# Which side chains suit a minibinder against a STAS/SEC14 protein?

The target is a STAS/SEC14 domain-containing protein from Hymenobacteraceae: MILYKSDCLEIQYHKEYKLIETRWLQFATSNEYRAGLNQYLEAVSRNEVRLWLGDYRLGKVVKLEDQEWAAKDWFTRFLPLSTGIEKMARVQAQDIFSQISSDGMKEKLDIDGLPFQFSEFKYYESAKDWLLEEYR

The starting binder has 94 residues: QLVKAPGNLAQVELTSPSGTEYFLFMKRKDDEDDPDNPGKVTLLAVNVETGKNIHIDPKDPEQFEVEYDSDEDIYEVKVVINGEELEFKVQYEN

Predicted structure:
Amino acid sequence: MILYKSDCLEIQYHKEYKLIETRWLQFATSNEYRAGLNQYLEAVSRNEVRLWLGDYRLGKVVKLEDQEWAAKDWFTRFLPLSTGIEKMARVQAQDIFSQISSDGMKEKLDIDGLPFQFSEFKYYESAKDWLLEEYR
Amino acid sequence: QLVKAPGNLAQVELTSPSGTEYFLFMKRKDDEDDPDNPGKVTLLAVNVETGKNIHIDPKDPEQFEVEYDSDEDIYEVKVVINGEELEFKVQYEN
């Protein structure tokens, strides 16, 4: 089921696995990026979510200002909504600037202190296999 | 502007004289691979307002120039993007 779709972001929900998939499709301006992350909050607040797949393969650069906003403002709002999440997988960006942006956001976050398991993957299928391993 | 970078990778966001914002990524070659050439660096740039990557020819001294100050362990960088000069300094933390 598609929960949200724009030119730069698609959010899907798979009720049978309680799985959200977020997929970035192209460059997002600051406004589009922040609106997209706020849609993450809508998705997790309206649905029972155990598993999260972030697909950043087509993702592009994120401004340092937006990285700061995401790590401090957005994430603070996300944490209390994420209590049902057990595992979050991130498929790495193919674009070098997007991957640098992602690394910068992780540096601002306490990854080891997250209330759920977080792992990064080069390949989409590896991330999906890891998230769904209990159903095999 | 002096950028202090952990390891071999410097990241800096700069605004051009005309107001265009760029994200620059400068990687220092690992000294173990070429110990006789410690000043060798690679520069990549992207326009953060449009997401468009910017090609920088490392062999064109009018577009890209790096000077290494061995006394201070600082790389002094000049790059020209869309006819505008950007300058910054990098110190890599070992």

The binder's strands and a loop face two stretches of the target, one bearing Val61, Lys63 and Leu64, the other Asp95, Ile96, Phe97 and Ile100. All structures and outcomes here are computed predictions, not measurements, and real binding may differ. Each variant adds a mutation to the incumbent, the best design so far, and is compared with it.

## 1. T50M

What happens when methionine replaces the binder's Thr50, a loop residue that grazes target Phe27?

The predicted effect is negative. No reliable model of the complex emerges, so the cause is unclear.

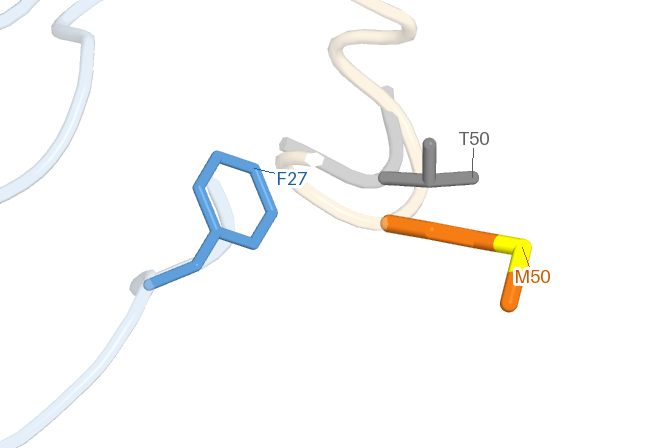
T50M near target Phe27, with the old side chain gray, the new one orange and the target blue. Each close-up shows one of several predicted models, with close polar atoms joined by dashes; the text follows the consensus of the predictions, so the two can differ.

## 2. V46K

The binder's Val46, on strand 4, rests against target Val61 and Phe97. How does lysine fare there?

It is predicted to impair binding. The binder's placement becomes uncertain, perhaps because a long, charged side chain is costly to bury between nonpolar neighbours.

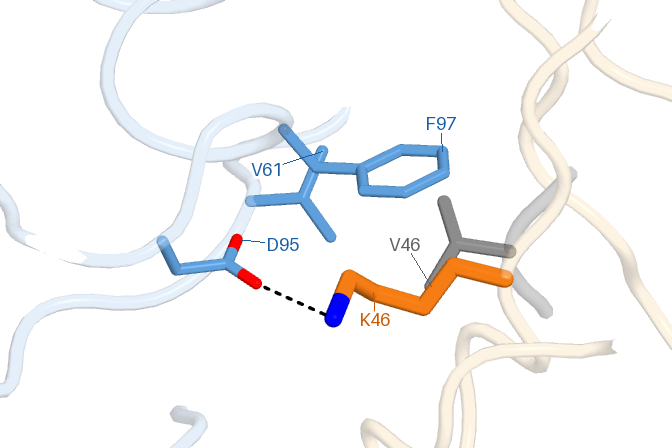
V46K with target Val61, Asp95 and Phe97.

## 3. T50D

What if the binder's Thr50, at the edge of target Phe27, becomes aspartate?

Predicted binding is weaker, and the complex is not modelled with confidence. A carboxylate may be a poor neighbour for the aromatic ring.

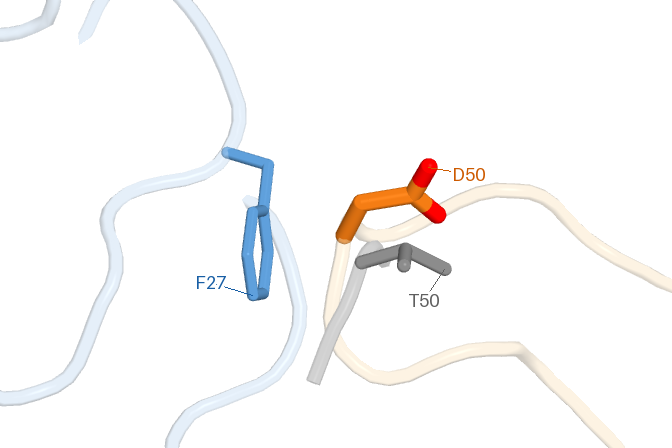
T50D beside target Phe27.

## 4. T50I

Isoleucine keeps the branched shape of binder Thr50 without its hydroxyl. How does it do next to target Phe27?

This variant is expected to be a weaker binder, with no dependable structure. Threonine's hydroxyl may help shape the loop.

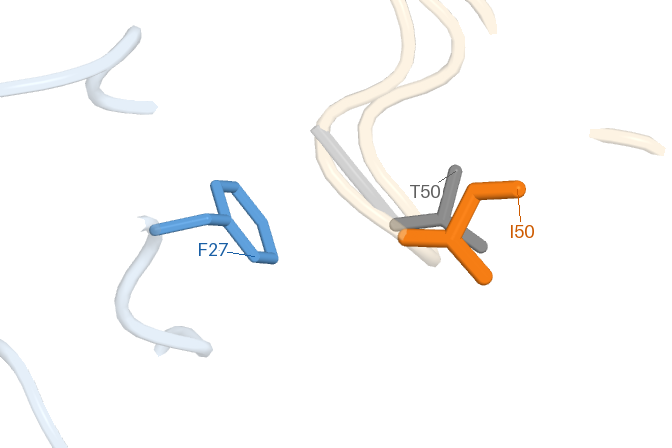
T50I beside target Phe27.

## 5. V46W

What does tryptophan do in place of binder Val46, which meets target Val61 and Phe97?

The mutation is predicted to be damaging. The docking is uncertain, but the large indole ring probably needs more room than this spot offers.

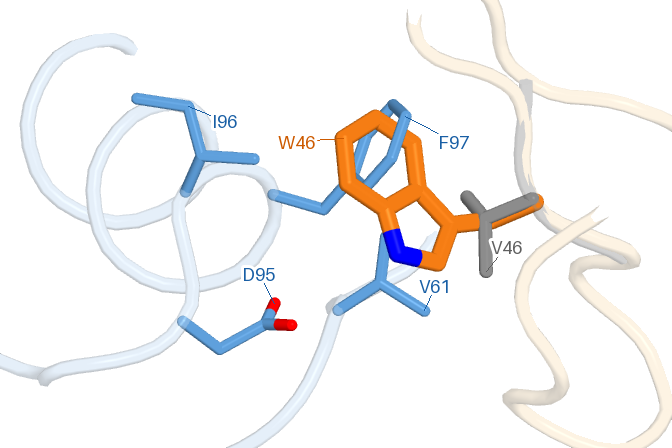
V46W laid onto the incumbent's pose, with target Val61, Asp95, Ile96 and Phe97.

## 6. G51Y

The binder's Gly51, on strand 5, brushes target Phe27 and Val61. What follows from making it tyrosine?

The predicted effect is negative, and no clear binding arrangement results. The ring may crowd the target, or the backbone may need glycine's flexibility.

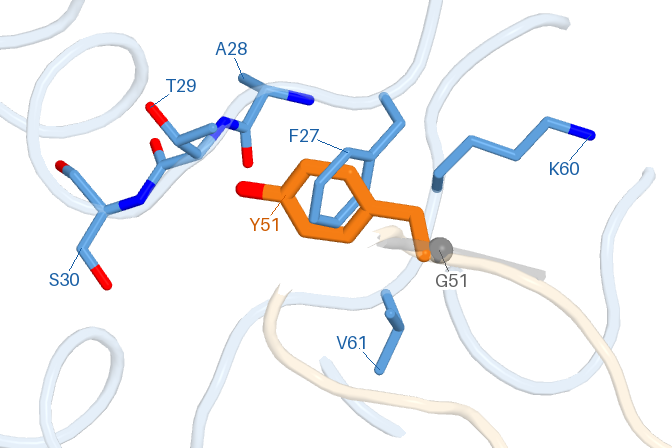
G51Y laid onto the incumbent's pose, near target Phe27, Lys60 and Val61.

## 7. V48L

In the binder's loop, Val48 lies against target Val61 and Lys63. How does leucine compare?

Predicted binding is far stronger, and this variant becomes the incumbent. Leu48 keeps both partners, and its extra reach probably fits it more snugly against the valine and the lysine's hydrocarbon stem. Elsewhere, binder Asn53 gains a hydrogen bond to target Asp95, while binder Gln11 leaves target Ile100.

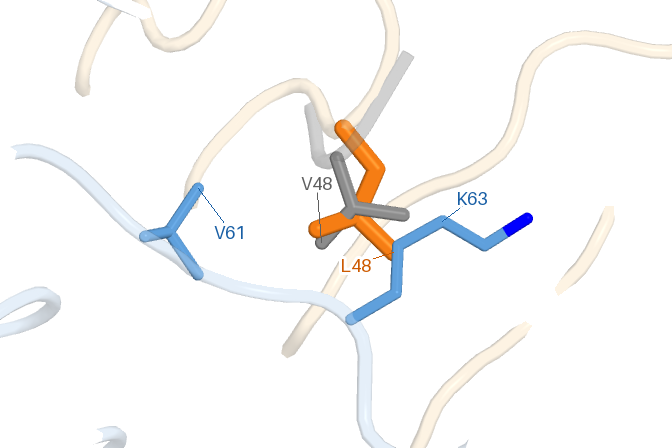
V48L with target Val61 and Lys63.

## 8. L48P

What if proline takes over from binder Leu48, beside target Val61 and Lys63?

It is predicted to impair binding severely, leaving no trustworthy complex. Proline lacks leucine's reach and restricts the backbone, which may distort the loop.

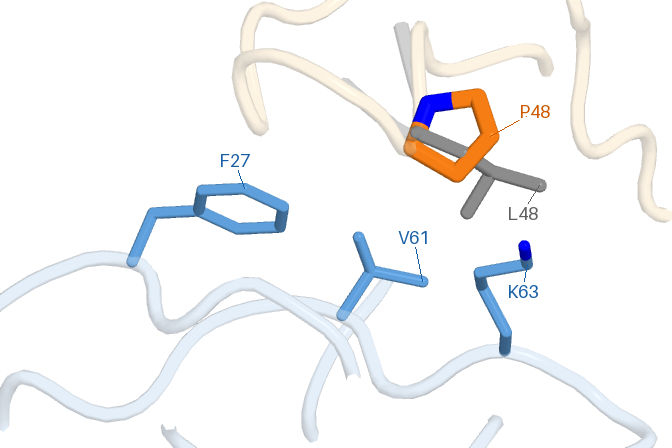
L48P with target Phe27, Val61 and Lys63.

## 9. T50Y

Binder Thr50 only skims target Phe27. What does the aromatic ring of tyrosine do here?

Predicted binding is weaker. Tyr50 makes the same marginal contact, while binder Gln11, Glu13 and Phe23 gain packing against target Ile100, Lys63 and Val61, respectively. These contacts do not explain the decline.

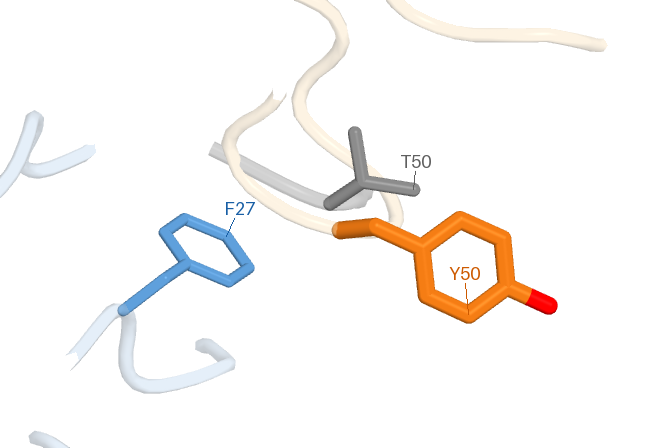
T50Y beside target Phe27.

## 10. V46S

How does a small, polar serine compare with binder Val46 against target Val61 and Phe97?

It is predicted to be advantageous, and V46S joins V48L in the incumbent. Ser46 retains both contacts, and binder Phe23 now meets target Val61. Given the results with lysine and tryptophan, a smaller residue may let the surfaces settle closer.

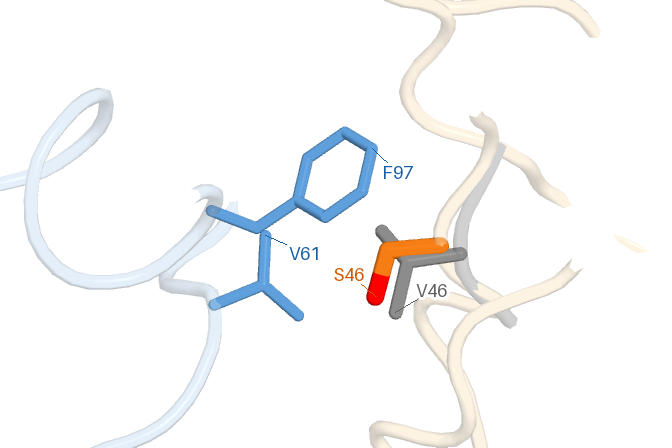
V46S with target Val61 and Phe97.

## 11. N53K

On strand 5, binder Asn53 hydrogen-bonds to target Asp95 and leans on Phe97. What does lysine change?

The predicted effect is strongly negative. Lys53 forms a salt bridge with Asp95 and still touches Phe97, but binder Phe23 and Ser46 both lose target Val61. Accommodating the longer chain may disturb packing worth more than the charge pair.

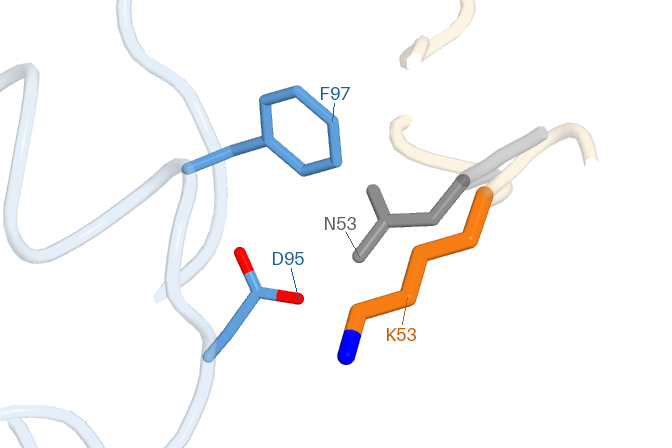
N53K with target Asp95 and Phe97.

## 12. N53Q

Glutamine carries the same amide as binder Asn53, one carbon farther out. How does it fare against target Asp95 and Phe97?

The variant is expected to be a much weaker binder. Both the hydrogen bond and the packing persist, so the contacts offer no explanation, though the extra length may introduce strain.

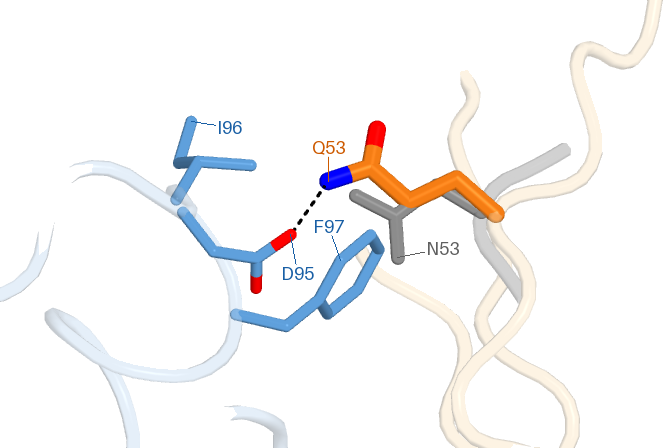
N53Q with target Asp95, Ile96 and Phe97.

## 13. L48R

What happens when binder Leu48, nestled against target Val61 and Lys63, becomes arginine?

This is predicted to be highly damaging, and the binder cannot be placed reliably. Arginine probably spoils a nonpolar contact while bringing positive charge near Lys63.

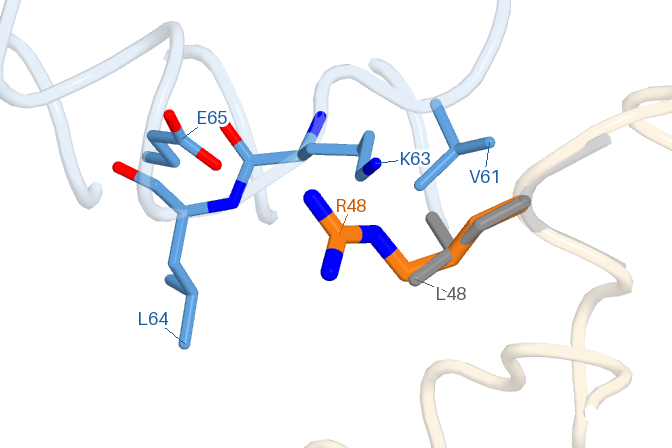
L48R laid onto the incumbent's pose, with target Val61, Lys63, Leu64 and Glu65.

## 14. E13F

Binder Glu13, on strand 2, touches target Leu64 and hydrogen-bonds to its backbone. What does phenylalanine do instead?

Predicted binding is far weaker. Phe13 still meets Leu64 but cannot make the hydrogen bond, a likely anchor. Binder Phe23 and Leu44 also lose target Val61 and Ile96, respectively, and binder Glu21 ends up near the like charge of target Glu65.

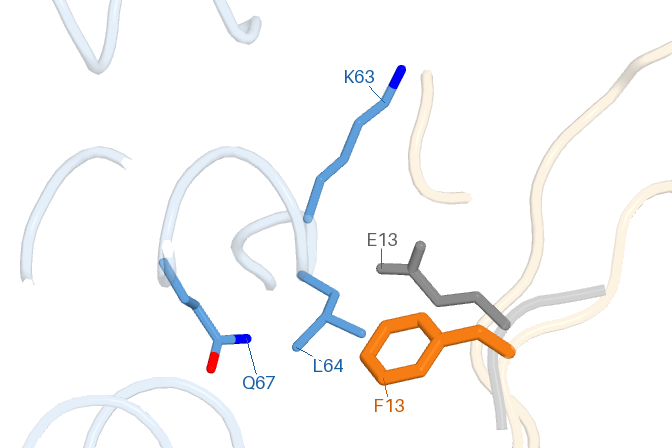
E13F with target Lys63, Leu64 and Gln67.

## 15. N53E

What if glutamate replaces binder Asn53, the partner of target Asp95 and Phe97?

It is predicted to impair binding greatly. Glu53 keeps the Phe97 contact but trades the hydrogen bond for a negative charge beside Asp95, and binder Ser46 loses target Val61. Length and repulsion may both contribute.

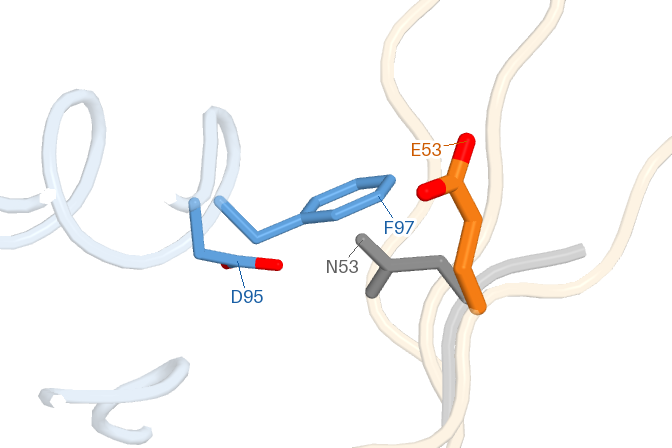
N53E with target Asp95 and Phe97.

## 16. F25L

Binder Phe25, on strand 3, covers the target's helical Ile96, Phe97 and Ile100. How does leucine perform there?

It is predicted to improve binding, so F25L enters the incumbent. Leu25 contacts Phe97 and Ile100, while neither it nor binder Leu44 reaches Ile96. Lost contacts do not account for a gain, but the smaller side chain may sit more comfortably against the helix.

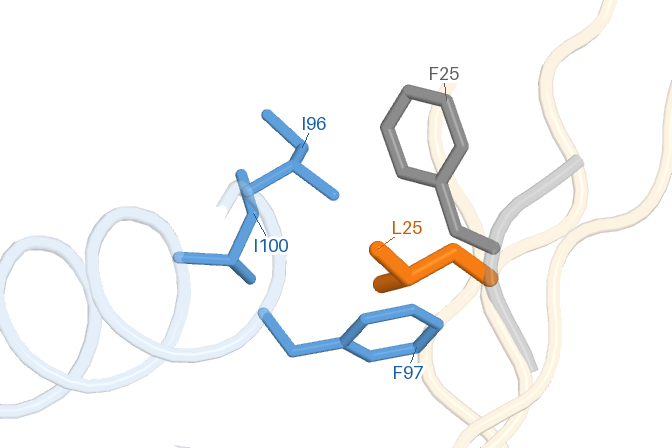
F25L with target Ile96, Phe97 and Ile100.

## 17. S46D

What comes of swapping binder Ser46, next to target Val61 and Phe97, for aspartate?

The predicted effect is negative. Asp46 keeps both contacts but sits near target Asp95, so repulsion and the cost of burying a charge are plausible causes.

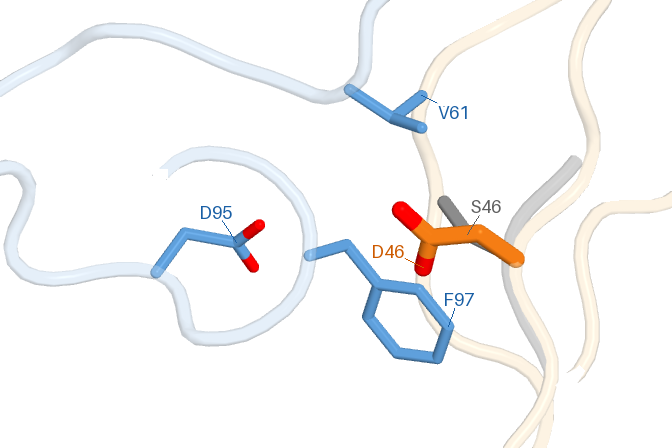
S46D with target Val61, Asp95 and Phe97.

## 18. N53D

Aspartate matches the size of binder Asn53, which engages target Asp95 and Phe97. How does it compare?

The variant is expected to be a weaker binder. Asp53 stays against Phe97, but the hydrogen bond gives way to like charges side by side, suggesting that the neutral amide matters as well as length.

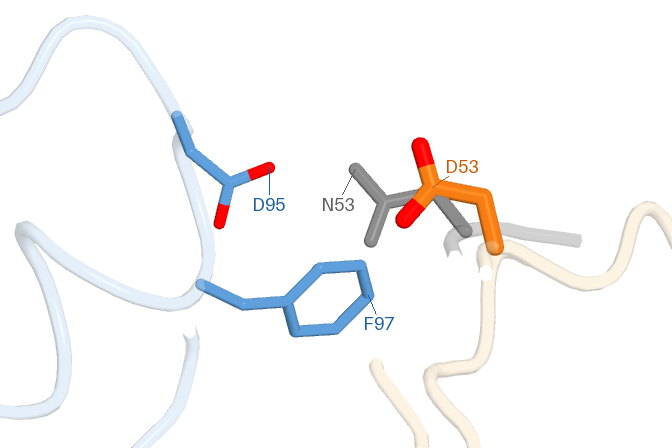
N53D with target Asp95 and Phe97.

## 19. G51F

Binder Gly51 makes glancing contact with target Phe27, Lys60 and Val61. What does phenylalanine bring?

The mutation is predicted to be very damaging, with no convincing docked structure. As with tyrosine, crowding or lost backbone freedom could be responsible.

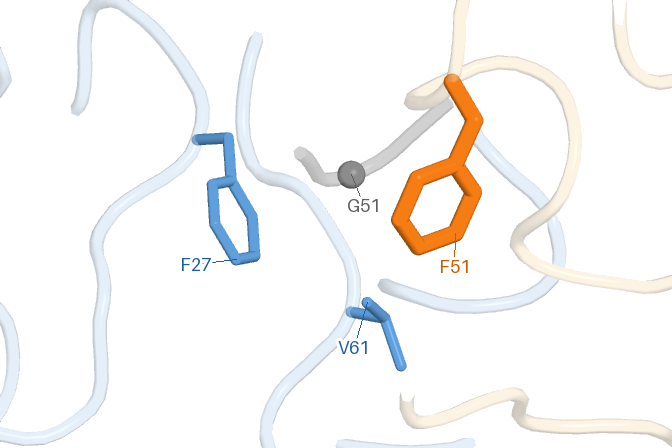
G51F laid onto the incumbent's pose, with target Phe27 and Val61.

## What does this target want from a binder?

The best design combines F25L, V46S and V48L. Its interface is confidently modelled, and its predicted binding is far stronger than that of the starting binder.

Its sequence is: QLVKAPGNLAQVELTSPSGTEYFLLMKRKDDEDDPDNPGKVTLLASNLETGKNIHIDPKDPEQFEVEYDSDEDIYEVKVVINGEELEFKVQYEN

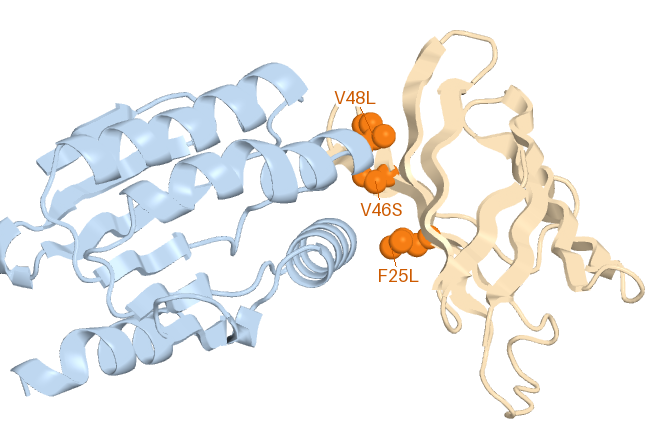
The final complex, with the target pale blue, the binder pale orange and the side chains that differ from the start as orange spheres.

The predictions favor nonpolar side chains sized to fit. On the binder, Leu48 meets target Val61 and Lys63, and Leu25 meets target Phe97 and Ile100. A small, uncharged serine does best at binder position 46. The binder's Phe23 and Leu44 also contact target Phe97, and its Leu9 and Gln11 contact target Ile100, though no variant tests these positions.

Polar contacts complete the modelled interface. Binder Glu13 hydrogen-bonds to the backbone of target Leu64, and binder Asn53 offers target Asp95 a short, neutral amide. Binder Glu21, also untested, forms a salt bridge with target Lys63.

In the binder, the predictions argue against bulk or charge at 46, proline or arginine at 48, longer or acidic side chains at 53, and phenylalanine at 13. They also favor keeping Thr50 and Gly51, even though both make only slight contact with the target.